Designing an antibody Fv against a DUF2924 domain-containing protein

Target, a DUF2924 domain-containing protein from Alphaproteobacteria: MAETLFHCDDALWQRFVALCRDRDETPGAVLRDLVRLEVKRNAARKAKSDEVIDERLLVRLRLLVAEALAEAESWSTLQAALRLRGLRFVASGGGLVLTDLATGKPLAKSSDVGPAYLALVRRFGAGFPGHPRPGLAAQALRPPAPPSDVRGSAGGQAR

Starting heavy chain (HC) and light chain (LC), each numbered sequentially: VH: EVQLVQSGAEVKKPGSSVKVSCKASGGSFKLHYMNWVRQAPGQGLEWMGGINTLLGITNYAQKFQGRVTITADESTSTAYMELSSLRSEDTAVYFCARGLEGNPTVPDIWGQGTMVTVSS VL: QSVLTQPPSASGTPGLRVTISCSGSSSNIGSNDVNWYQHLPGTAPKLLIHSNNERPSGVPDRFSGSKSGTSASLAISGLQSEDEADYYCAAFLKSSAETVFGGGTKLTVL

This is the structural model for those sequences.
Amino acid sequence: MAETLFHCDDALWQRFVALCRDRDETPGAVLRDLVRLEVKRNAARKAKSDEVIDERLLVRLRLLVAEALAEAESWSTLQAALRLRGLRFVASGGGLVLTDLATGKPLAKSSDVGPAYLALVRRFGAGFPGHPRPGLAAQALRPPAPPSDVRGSAGGQAR
Amino acid sequence: EVQLVQSGAEVKKPGSSVKVSCKASGGSFKLHYMNWVRQAPGQGLEWMGGINTLLGITNYAQKFQGRVTITADESTSTAYMELSSLRSEDTAVYFCARGLEGNPTVPDIWGQGTMVTVSS
Amino acid sequence: QSVLTQPPSASGTPGLRVTISCSGSSSNIGSNDVNWYQHLPGTAPKLLIHSNNERPSGVPDRFSGSKSGTSASLAISGLQSEDEADYYCAAFLKSSAETVFGGGTKLTVL
């Protein structure tokens, strides 16, 4: 059982106590019900709103990114095409996040709306300008190592 | 020339809703951000929210969260602001404003304003 | 109260210079650009300054803006009677994706 103290305006508190009395309920019982109701309302509102908006937005973002990629030959032409669509890629962690150009809010990872970062690195032949992890792009652009010599040195060996 | 034309004045009763429209003419709906700002009598300018008109992504002032809904229809070059559960304090002139080119969150070109009066 | 503080009124003499201040904090003016608006009652607001000190096309060069630390200023030189209006500072707060306006300053030209 948790206890907490809060400060409340005296006039407001007395009006609340009077309401509780008129309903033949204790202030504690009413407060517990209000807390329960608010937690329930918030959980329900957030789950519905976030889920529906995210799905519709993600579909639209995939279409816009696909259109921008169809026009792009480089990172600069990709960013220009995205800018015309109100979007911008920004470096984040080991990859990219798509942001709302106007506000800067993150919207989705590049891999959620199109190719992952390293696929784009291979496509354009270079890492994202100013990416804080240049080693990831460098590794993705290295030629494959040639096969190891398949001859075992153990072909006549002693015991 | 770019212009924003808003719907006409409205008189509403407390508890009802109002939906104000803002139509861009002259091809200005290429804007990626539309702001809504109000001014109550004798008060200052108050930002209510904004919308990325291409993506439909909205941002609302905390004060209006839950009561305001901003939408945009790219096909008709029109943005909308709906304010619900109206009170007398919501009596104000409501403005839409297009974001500045190159800096879209900065209101630049403004509509003429829509007077909304809430009275019993 | 607005988080951006402006004096509620100011006055100036025609032909002279007046400044209007806008005070904030590190989280608003300190971290974000400041814009300024002129508002004549009965009309739509007009953008005077964006990006702290940039004038949009069509705004006379007698209007200028500056920002230092957590404060911003609008200066009007060669003051004219038609400059009598309300003036607002504003900032887009990147952290919350909200725009805030100052409380406004009523400028009287004497």
């Amino acid at each position: 059982m948790a206890e907490t103290l809060f400060h409340c305006d005296d006039a407001l508190w007395q009006r609340f106590v009077a309401l509780c009395r008129d309903r033949d309920e204790t202030p504690g019982a009413v407060l517990r019900d209000l807390v329960r109701l608010e937690v329930k309302r918030n959980a329900a509102r957030k789950a519905k709103s976030d889920e529906v908006i995210d799905e519709r937005l993600l579909v639209r973002l995939r279409l816009l990114v696909a259109e921008a990629l169809a026009e792009a030959e480089s990172w600069s032409t990709l960013q220009a095409a995205l800018r015309l669509r109100g979007l911008r890629f920004v470096a984040s962690g080991g990859g990219l996040v798509l942001t709302d150009l106007a506000t800067g809010k993150p919207l989705a990872k590049s891999s959620d709306v199109g190719p992952a970062y390293l696929a784009l690195v291979r496509r354009f032949g270079a890492g994202f300008p100013g990416h804080p992890r240049p080693g990831l792009a460098a590794q993705a652009l290295r030629p494959p190592a040639p096969p190891s010599d398949v001859r075992g040195s153990a072909g006549g060996q002693a015991r | 020339e770019v212009q924003l034309v808003q719907s006409g004045a409205e008189v509403k009763k407390p508890g009802s809703s109002v939906k104000v429209s803002c139509k861009a003419s002259g091809g200005s709906f290429k804007l990626h951000y539309m702001n809504w700002v109000r001014q109550a009598p004798g008060q200052g300018l108050e930002w209510m929210g904004g919308i990325n008109t291409l993506l439909g992504i909205t941002n609302y002032a905390q004060k209006f969260q839950g009561r305001v809904t901003i939408t945009a229809d790219e096909s008709t070059s029109t943005a909308y602001m709906e304010l619900s559960s109206l009170r007398s304090e919501d009596t104000a002139v409501y403005f839409c404003a297009r974001g500045l080119e190159g800096n879209p969150t900065v209101p630049d070109i403004w509509g003429q304003g829509t007077m909304v009066t809430v009275s019993s | 109260q607005s988080v951006l503080t402006q004096p509620p009124s100011a006055s100036g003499t025609p032909g002279l210079r007046v400044t209007i201040s806008c005070s904030g904090s590190s989280s608003n003016i300190g971290s974000n650009d400041v814009n300024w608006y002129q508002h004549l009652p009965g009309t739509a607001p007009k953008l005077l300054i964006h990006s702290n000190n940039e004038r949009p096309s069509g705004v006379p060069d007698r209007f200028s803006g500056s920002k230092s630390g957590t404060s911003a200023s609008l200066a009007i030189s060669g003051l004219q009677s038609e400059d009598e209006a309300d003036y607002y500072c504003a900032a887009f707060l990147k952290s919350s994706a909200e725009t805030v306006f100052g409380g406004g300053t009523k400028l009287t030209v004497l």

All structures and binding outcomes here are computed predictions, not laboratory measurements.

1. Q: What happens when the starting design receives HC Y33D and HC T105P together? A: Predicted affinity falls sharply, so the start remains the working design. HC Tyr33 in CDR-H1 and HC Thr105 in CDR-H3 both rest against target Ala102 and Thr103, whereas the variant cannot be placed reliably. Lost packing is a plausible cause, but neither change can be blamed alone.

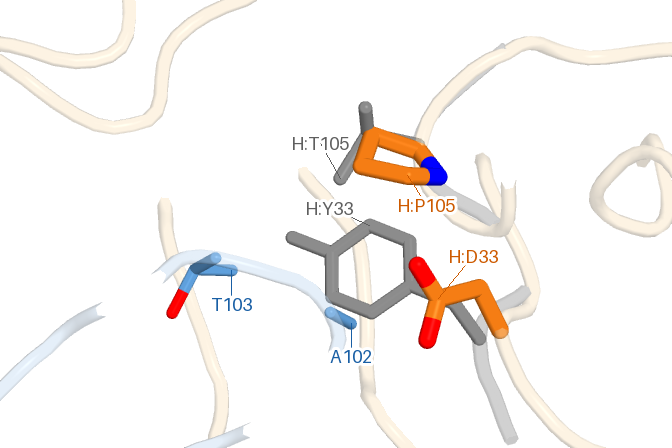
HC Y33D and T105P overlaid on the earlier pose near target Ala102 and Thr103, with old side chains gray, new ones orange and target residues blue. Only one of the repeated predictions is pictured each time, with dashes for its possible hydrogen bonds; the description keeps to bonds found in a majority of the models.

2. Q: How does HC T53L fare in CDR-H2? A: It is computed to be unfavorable and is dropped. HC Thr53 has no stable target contact, yet leucine leaves the binding pose uncertain. The contacts do not explain this; perhaps the larger side chain disturbs the loop.

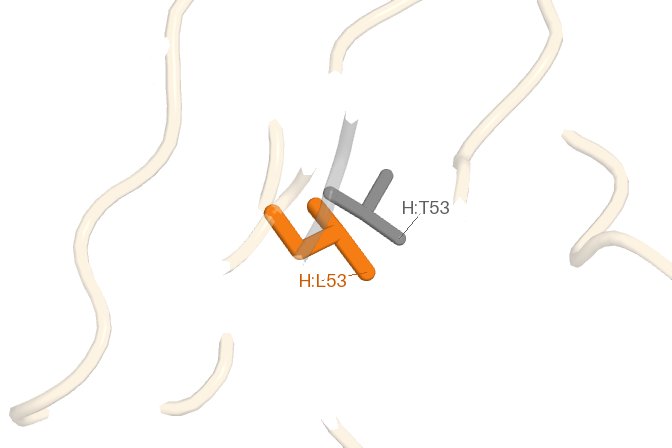
HC T53L, with no target residue close enough to draw.

3. Q: What does LC A97T do in CDR-L3? A: It is predicted to strengthen binding and enters the working design. Alanine only grazes target Thr103, while threonine lies against target Lys105. The extra reach of its branched side chain may account for the gain.

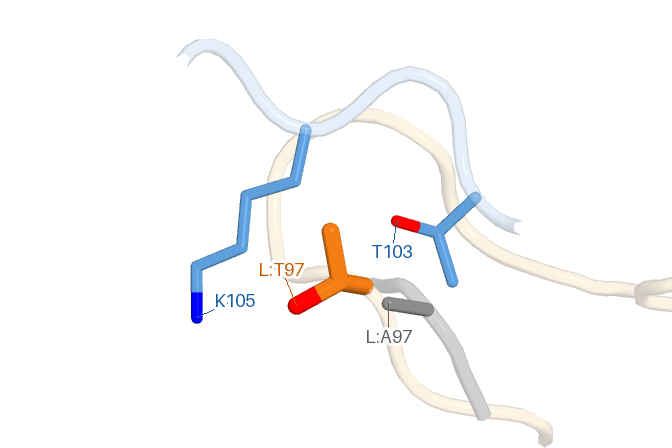
LC A97T beside target Thr103 and Lys105.

4. Q: Does HC H32S in CDR-H1 make a difference? A: The predicted effect is neutral, and histidine stays. Neither side chain engages the target consistently, which probably explains why the ring is dispensable.

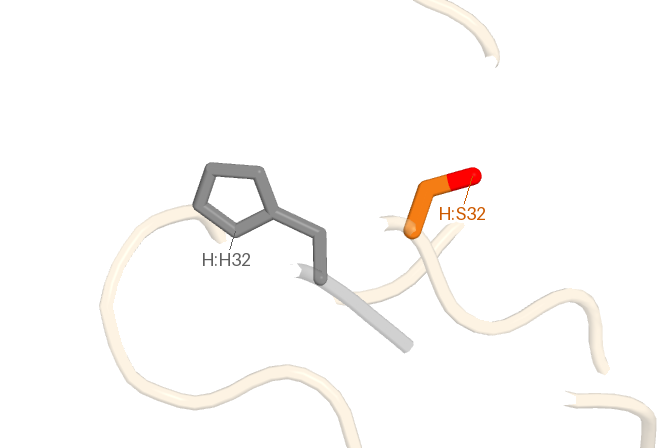
HC H32S, with no target residue near enough to show.

5. Q: What follows from pairing HC I57L in CDR-H2 with LC L93D in CDR-L3? A: Predicted affinity rises, and both changes are carried forward. HC Ile57 touches target Leu107, while its isomer leucine also reaches target Leu57. LC position 93 has no lasting contact either way. The pose shifts, bringing HC Leu55, Asn59 and Glu101 against target Leu57, Thr103 and Leu84, respectively. HC Tyr33 leaves target Thr103, and hydrogen bonds from HC Asn52 to target Asp100 and HC Asn59 to target Lys105 disappear. Broader nonpolar contact may outweigh these losses, though neither change can take sole credit.

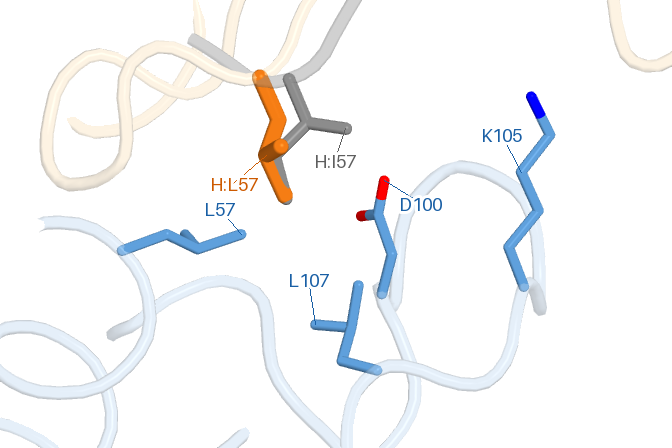
HC I57L among target Leu57, Asp100, Lys105 and Leu107.

6. Q: How does CDR-H3 respond to HC N103H? A: The predicted effect is positive, and the working design takes the histidine. Asparagine forms a hydrogen bond with target Arg83, which histidine merely brushes, so the contacts leave this gain unexplained.

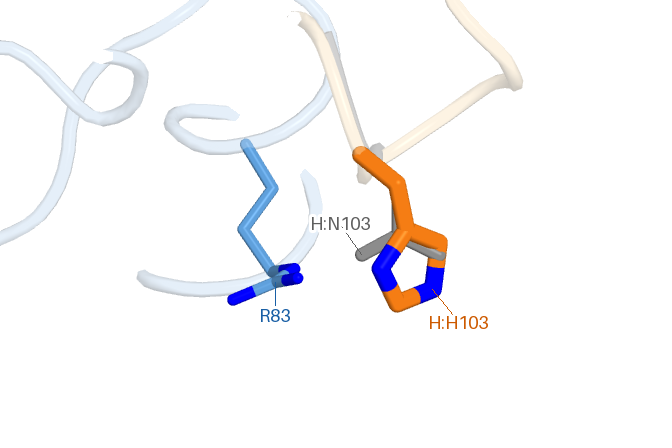
HC N103H next to target Arg83.

7. Q: What if HC G102N in CDR-H3 accompanies the reversion LC D93L? A: The pair is predicted to weaken binding and is set aside. The backbone of HC Gly102 hydrogen-bonds to target Arg83, which asparagine hardly reaches. In a shifted pose, HC Tyr33 and Thr105 meet target Thr103, and HC Asn52 regains its bond to target Asp100, but HC Leu55 leaves target Leu57, Arg60 and Leu61. That lost helix packing may be the cost, although this variant cannot separate the two changes.

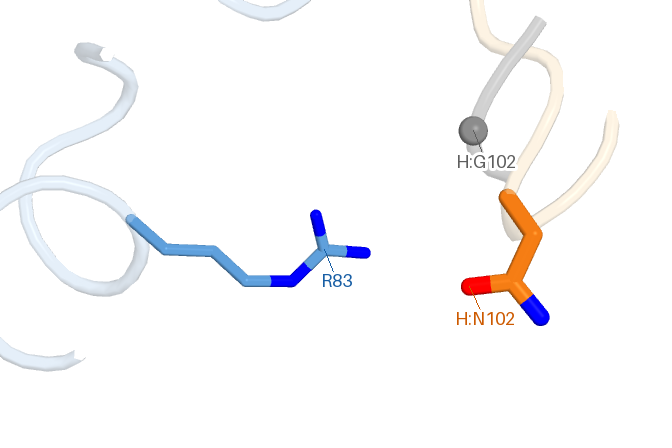
HC G102N near target Arg83, with the old binder overlaid on the new pose.

8. Q: How do HC L55E and LC T97W fare together? A: They are computed to be strongly unfavorable, and neither is kept. HC Leu55 in CDR-H2 nestles among target Leu57, Arg60, Leu61, Leu64 and Leu87, while LC Thr97 has no persistent contact at this stage. The variant has no dependable pose. Placing a charge among so many leucines is a likely penalty, but the bulky tryptophan may contribute.

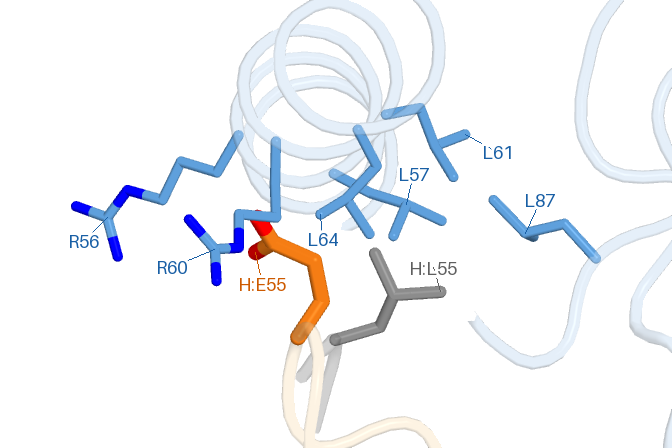
HC L55E overlaid on the earlier pose, among target Arg56, Leu57, Arg60, Leu61, Leu64 and Leu87.

9. Q: What is the effect of HC T105W in CDR-H3? A: Predicted affinity falls steeply, so threonine stays. Both residues lean on target Ala102, but the pose moves with tryptophan. That shared contact cannot explain the loss; the large ring may fit only by displacing the binder.

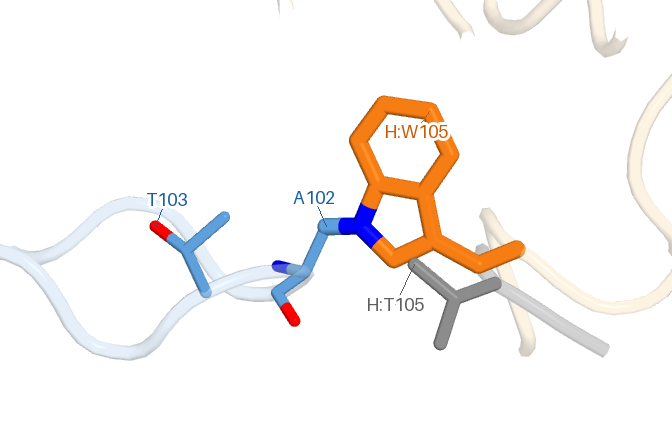
HC T105W beside target Ala102 and Thr103.

10. Q: What happens when HC E101Q removes a charge from CDR-H3? A: Predicted affinity holds about level, and glutamate remains. The two similarly shaped side chains both sit against target Leu84, suggesting that this contact does not depend on charge.

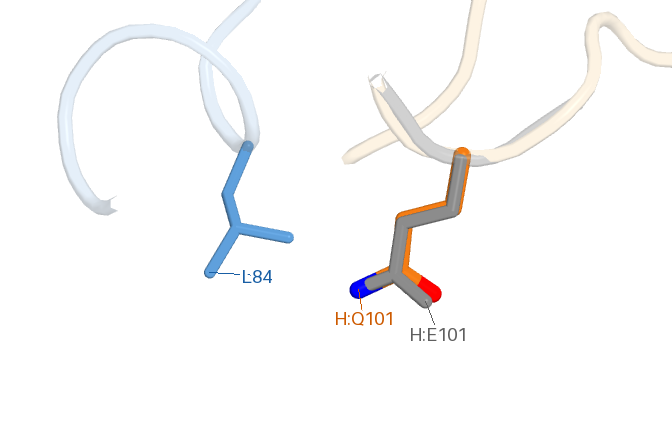
HC E101Q near target Leu84, with the old binder superimposed on the new pose.

11. Q: What comes of shortening a CDR-H2 side chain with HC N59A? A: The change is computed to be neutral and is not adopted. Asparagine rests on target Thr103, which alanine only skims. HC Leu57 gains contact with target Asp100, while HC Leu55 loses target Leu57 and Arg60. These differences may roughly balance.

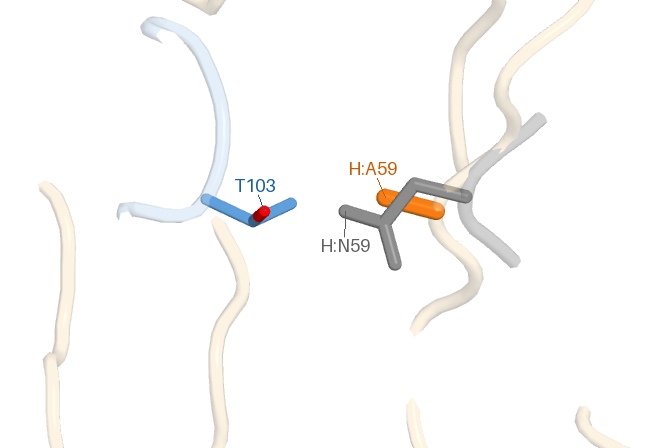
HC N59A next to target Thr103.

12. Q: How does HC L54D fare in CDR-H2? A: Predicted binding is about the same, so the working design keeps leucine. HC Leu54 makes a backbone hydrogen bond to target Arg60 and lies along target Arg85. Aspartate instead forms a salt bridge with target Arg60, so charge pairing seems to compensate in this basic neighborhood.

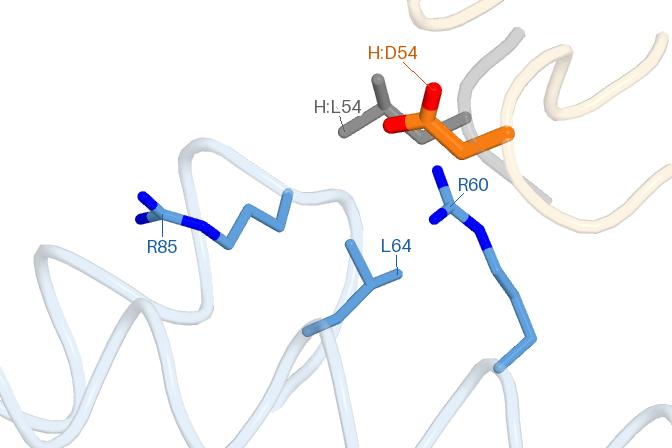
HC L54D among target Arg60, Leu64 and Arg85.

13. Q: What results from combining HC L57F with HC P104V? A: The predicted effect is strongly negative, and both are discarded. HC Leu57 fits against target Leu57 and Leu107, and HC Pro104 in CDR-H3 against target Leu101 and Ala102. No reliable pose emerges for the variant. Phenylalanine might crowd its site, or losing proline might loosen the loop; the pair cannot tell us which.

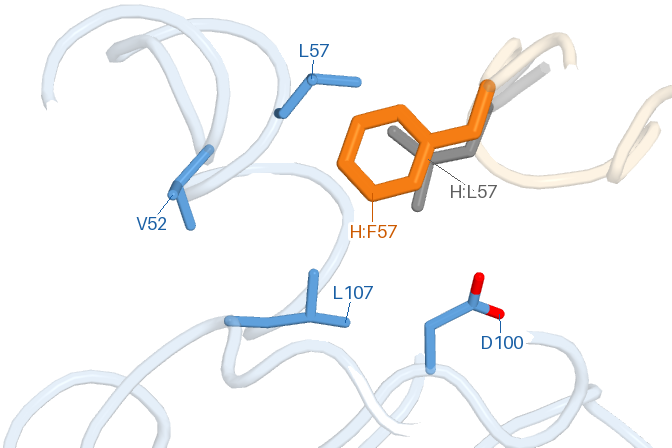
HC L57F among target Val52, Leu57, Asp100 and Leu107.

14. Q: What does HC N52H do in CDR-H2? A: It is computed to be favorable and joins the working design. Asparagine makes only glancing contact with target Arg85 and Gly86, whereas histidine hydrogen-bonds to the backbone of target Arg85. Its longer reach plausibly supplies a bond worth more than the packing that HC Leu54 loses on the same arginine.

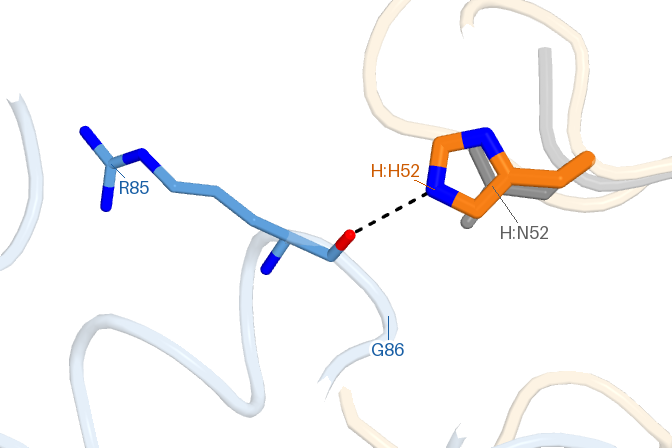
HC N52H beside target Arg85 and Gly86.

15. Q: How does HC G102N behave alone, with HC His52 now present? A: Predicted affinity is essentially unchanged, and glycine stays. The backbone bond to target Arg83 gives way to contact with target Leu84. HC Tyr33 settles against target Gly86, hydrogen-bonding to its backbone and to target Asp100. Meanwhile, HC Glu74 loses its salt bridge to target Arg60, and HC Glu101 and Pro104 leave target Leu84 and Ala102, respectively. The gains and losses appear to cancel.

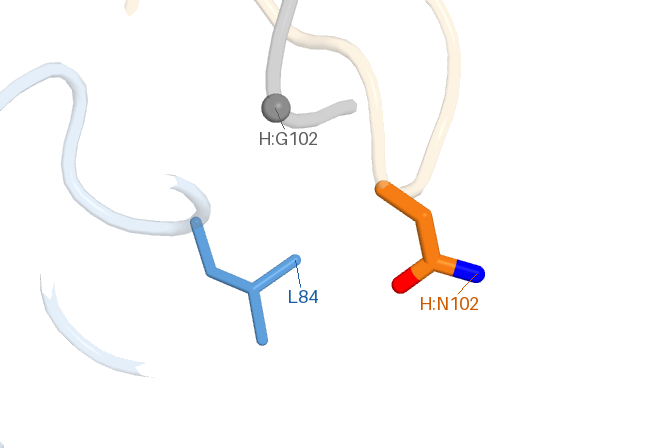
HC G102N near target Leu84, with the old binder overlaid on the new pose.

16. Q: What if HC E101L puts a nonpolar residue in CDR-H3? A: The predicted effect is neutral, and glutamate is retained. Leucine meets target Leu84 just as glutamate and glutamine do, suggesting that the carbon portion of any of them suffices.

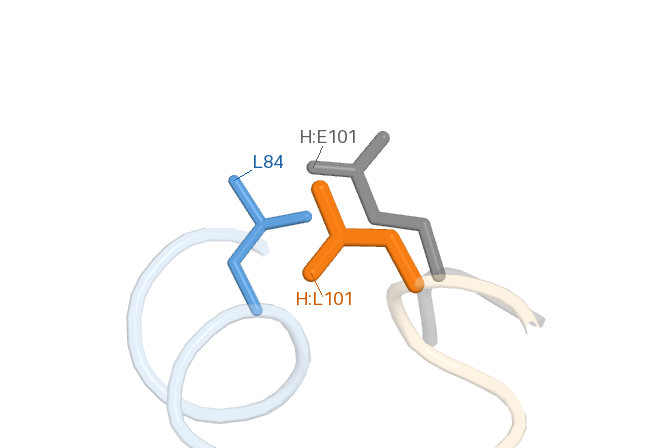
HC E101L next to target Leu84.

The best design overall is variant 14, carrying HC N52H, I57L and N103H with LC L93D and A97T. Its predicted binding is far stronger than that of the start.

Final sequences: VH: EVQLVQSGAEVKKPGSSVKVSCKASGGSFKLHYMNWVRQAPGQGLEWMGGIHTLLGLTNYAQKFQGRVTITADESTSTAYMELSSLRSEDTAVYFCARGLEGHPTVPDIWGQGTMVTVSS VL: QSVLTQPPSASGTPGLRVTISCSGSSSNIGSNDVNWYQHLPGTAPKLLIHSNNERPSGVPDRFSGSKSGTSASLAISGLQSEDEADYYCAAFDKSSTETVFGGGTKLTVL

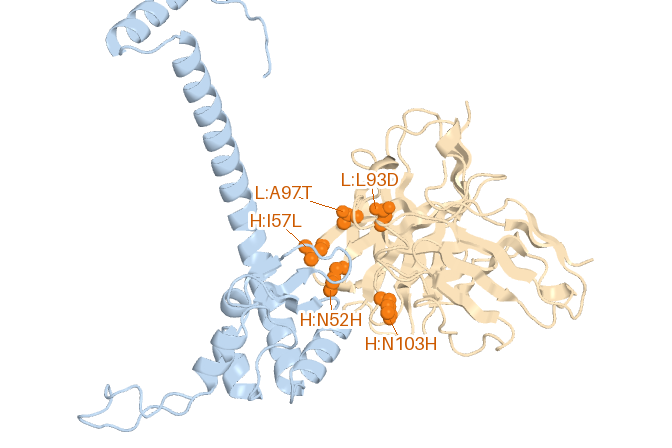
The whole final complex, with the target pale blue, the binder pale orange and side chains that differ from the start as orange spheres.

For this target, the predictions favor aliphatic CDR-H2 side chains against its leucine-rich surface: HC Leu55 on the helix bearing target Leu57, Leu61 and Leu64, and HC Leu57 spanning target Leu57 and Leu107. Polar contacts accompany them, from HC His52 to the backbone of target Arg85 and from framework HC Glu74 to target Arg60. HC Tyr33, Pro104 and Thr105 cover the target loop around Ala102, while LC Thr97, preferred over alanine, ends up on target Thr103. Histidine is favored at HC 103 for reasons the contacts do not show.

There is latitude at HC 32, 59 and 101, and HC 54 accepts leucine or aspartate. The predictions argue against leucine at HC 53 and especially tryptophan at HC 105. With less certainty, because these changes come paired with others, they also discourage acidic residues at HC 33 and 55, phenylalanine at HC 57, valine at HC 104, proline at HC 105 and tryptophan at LC 97.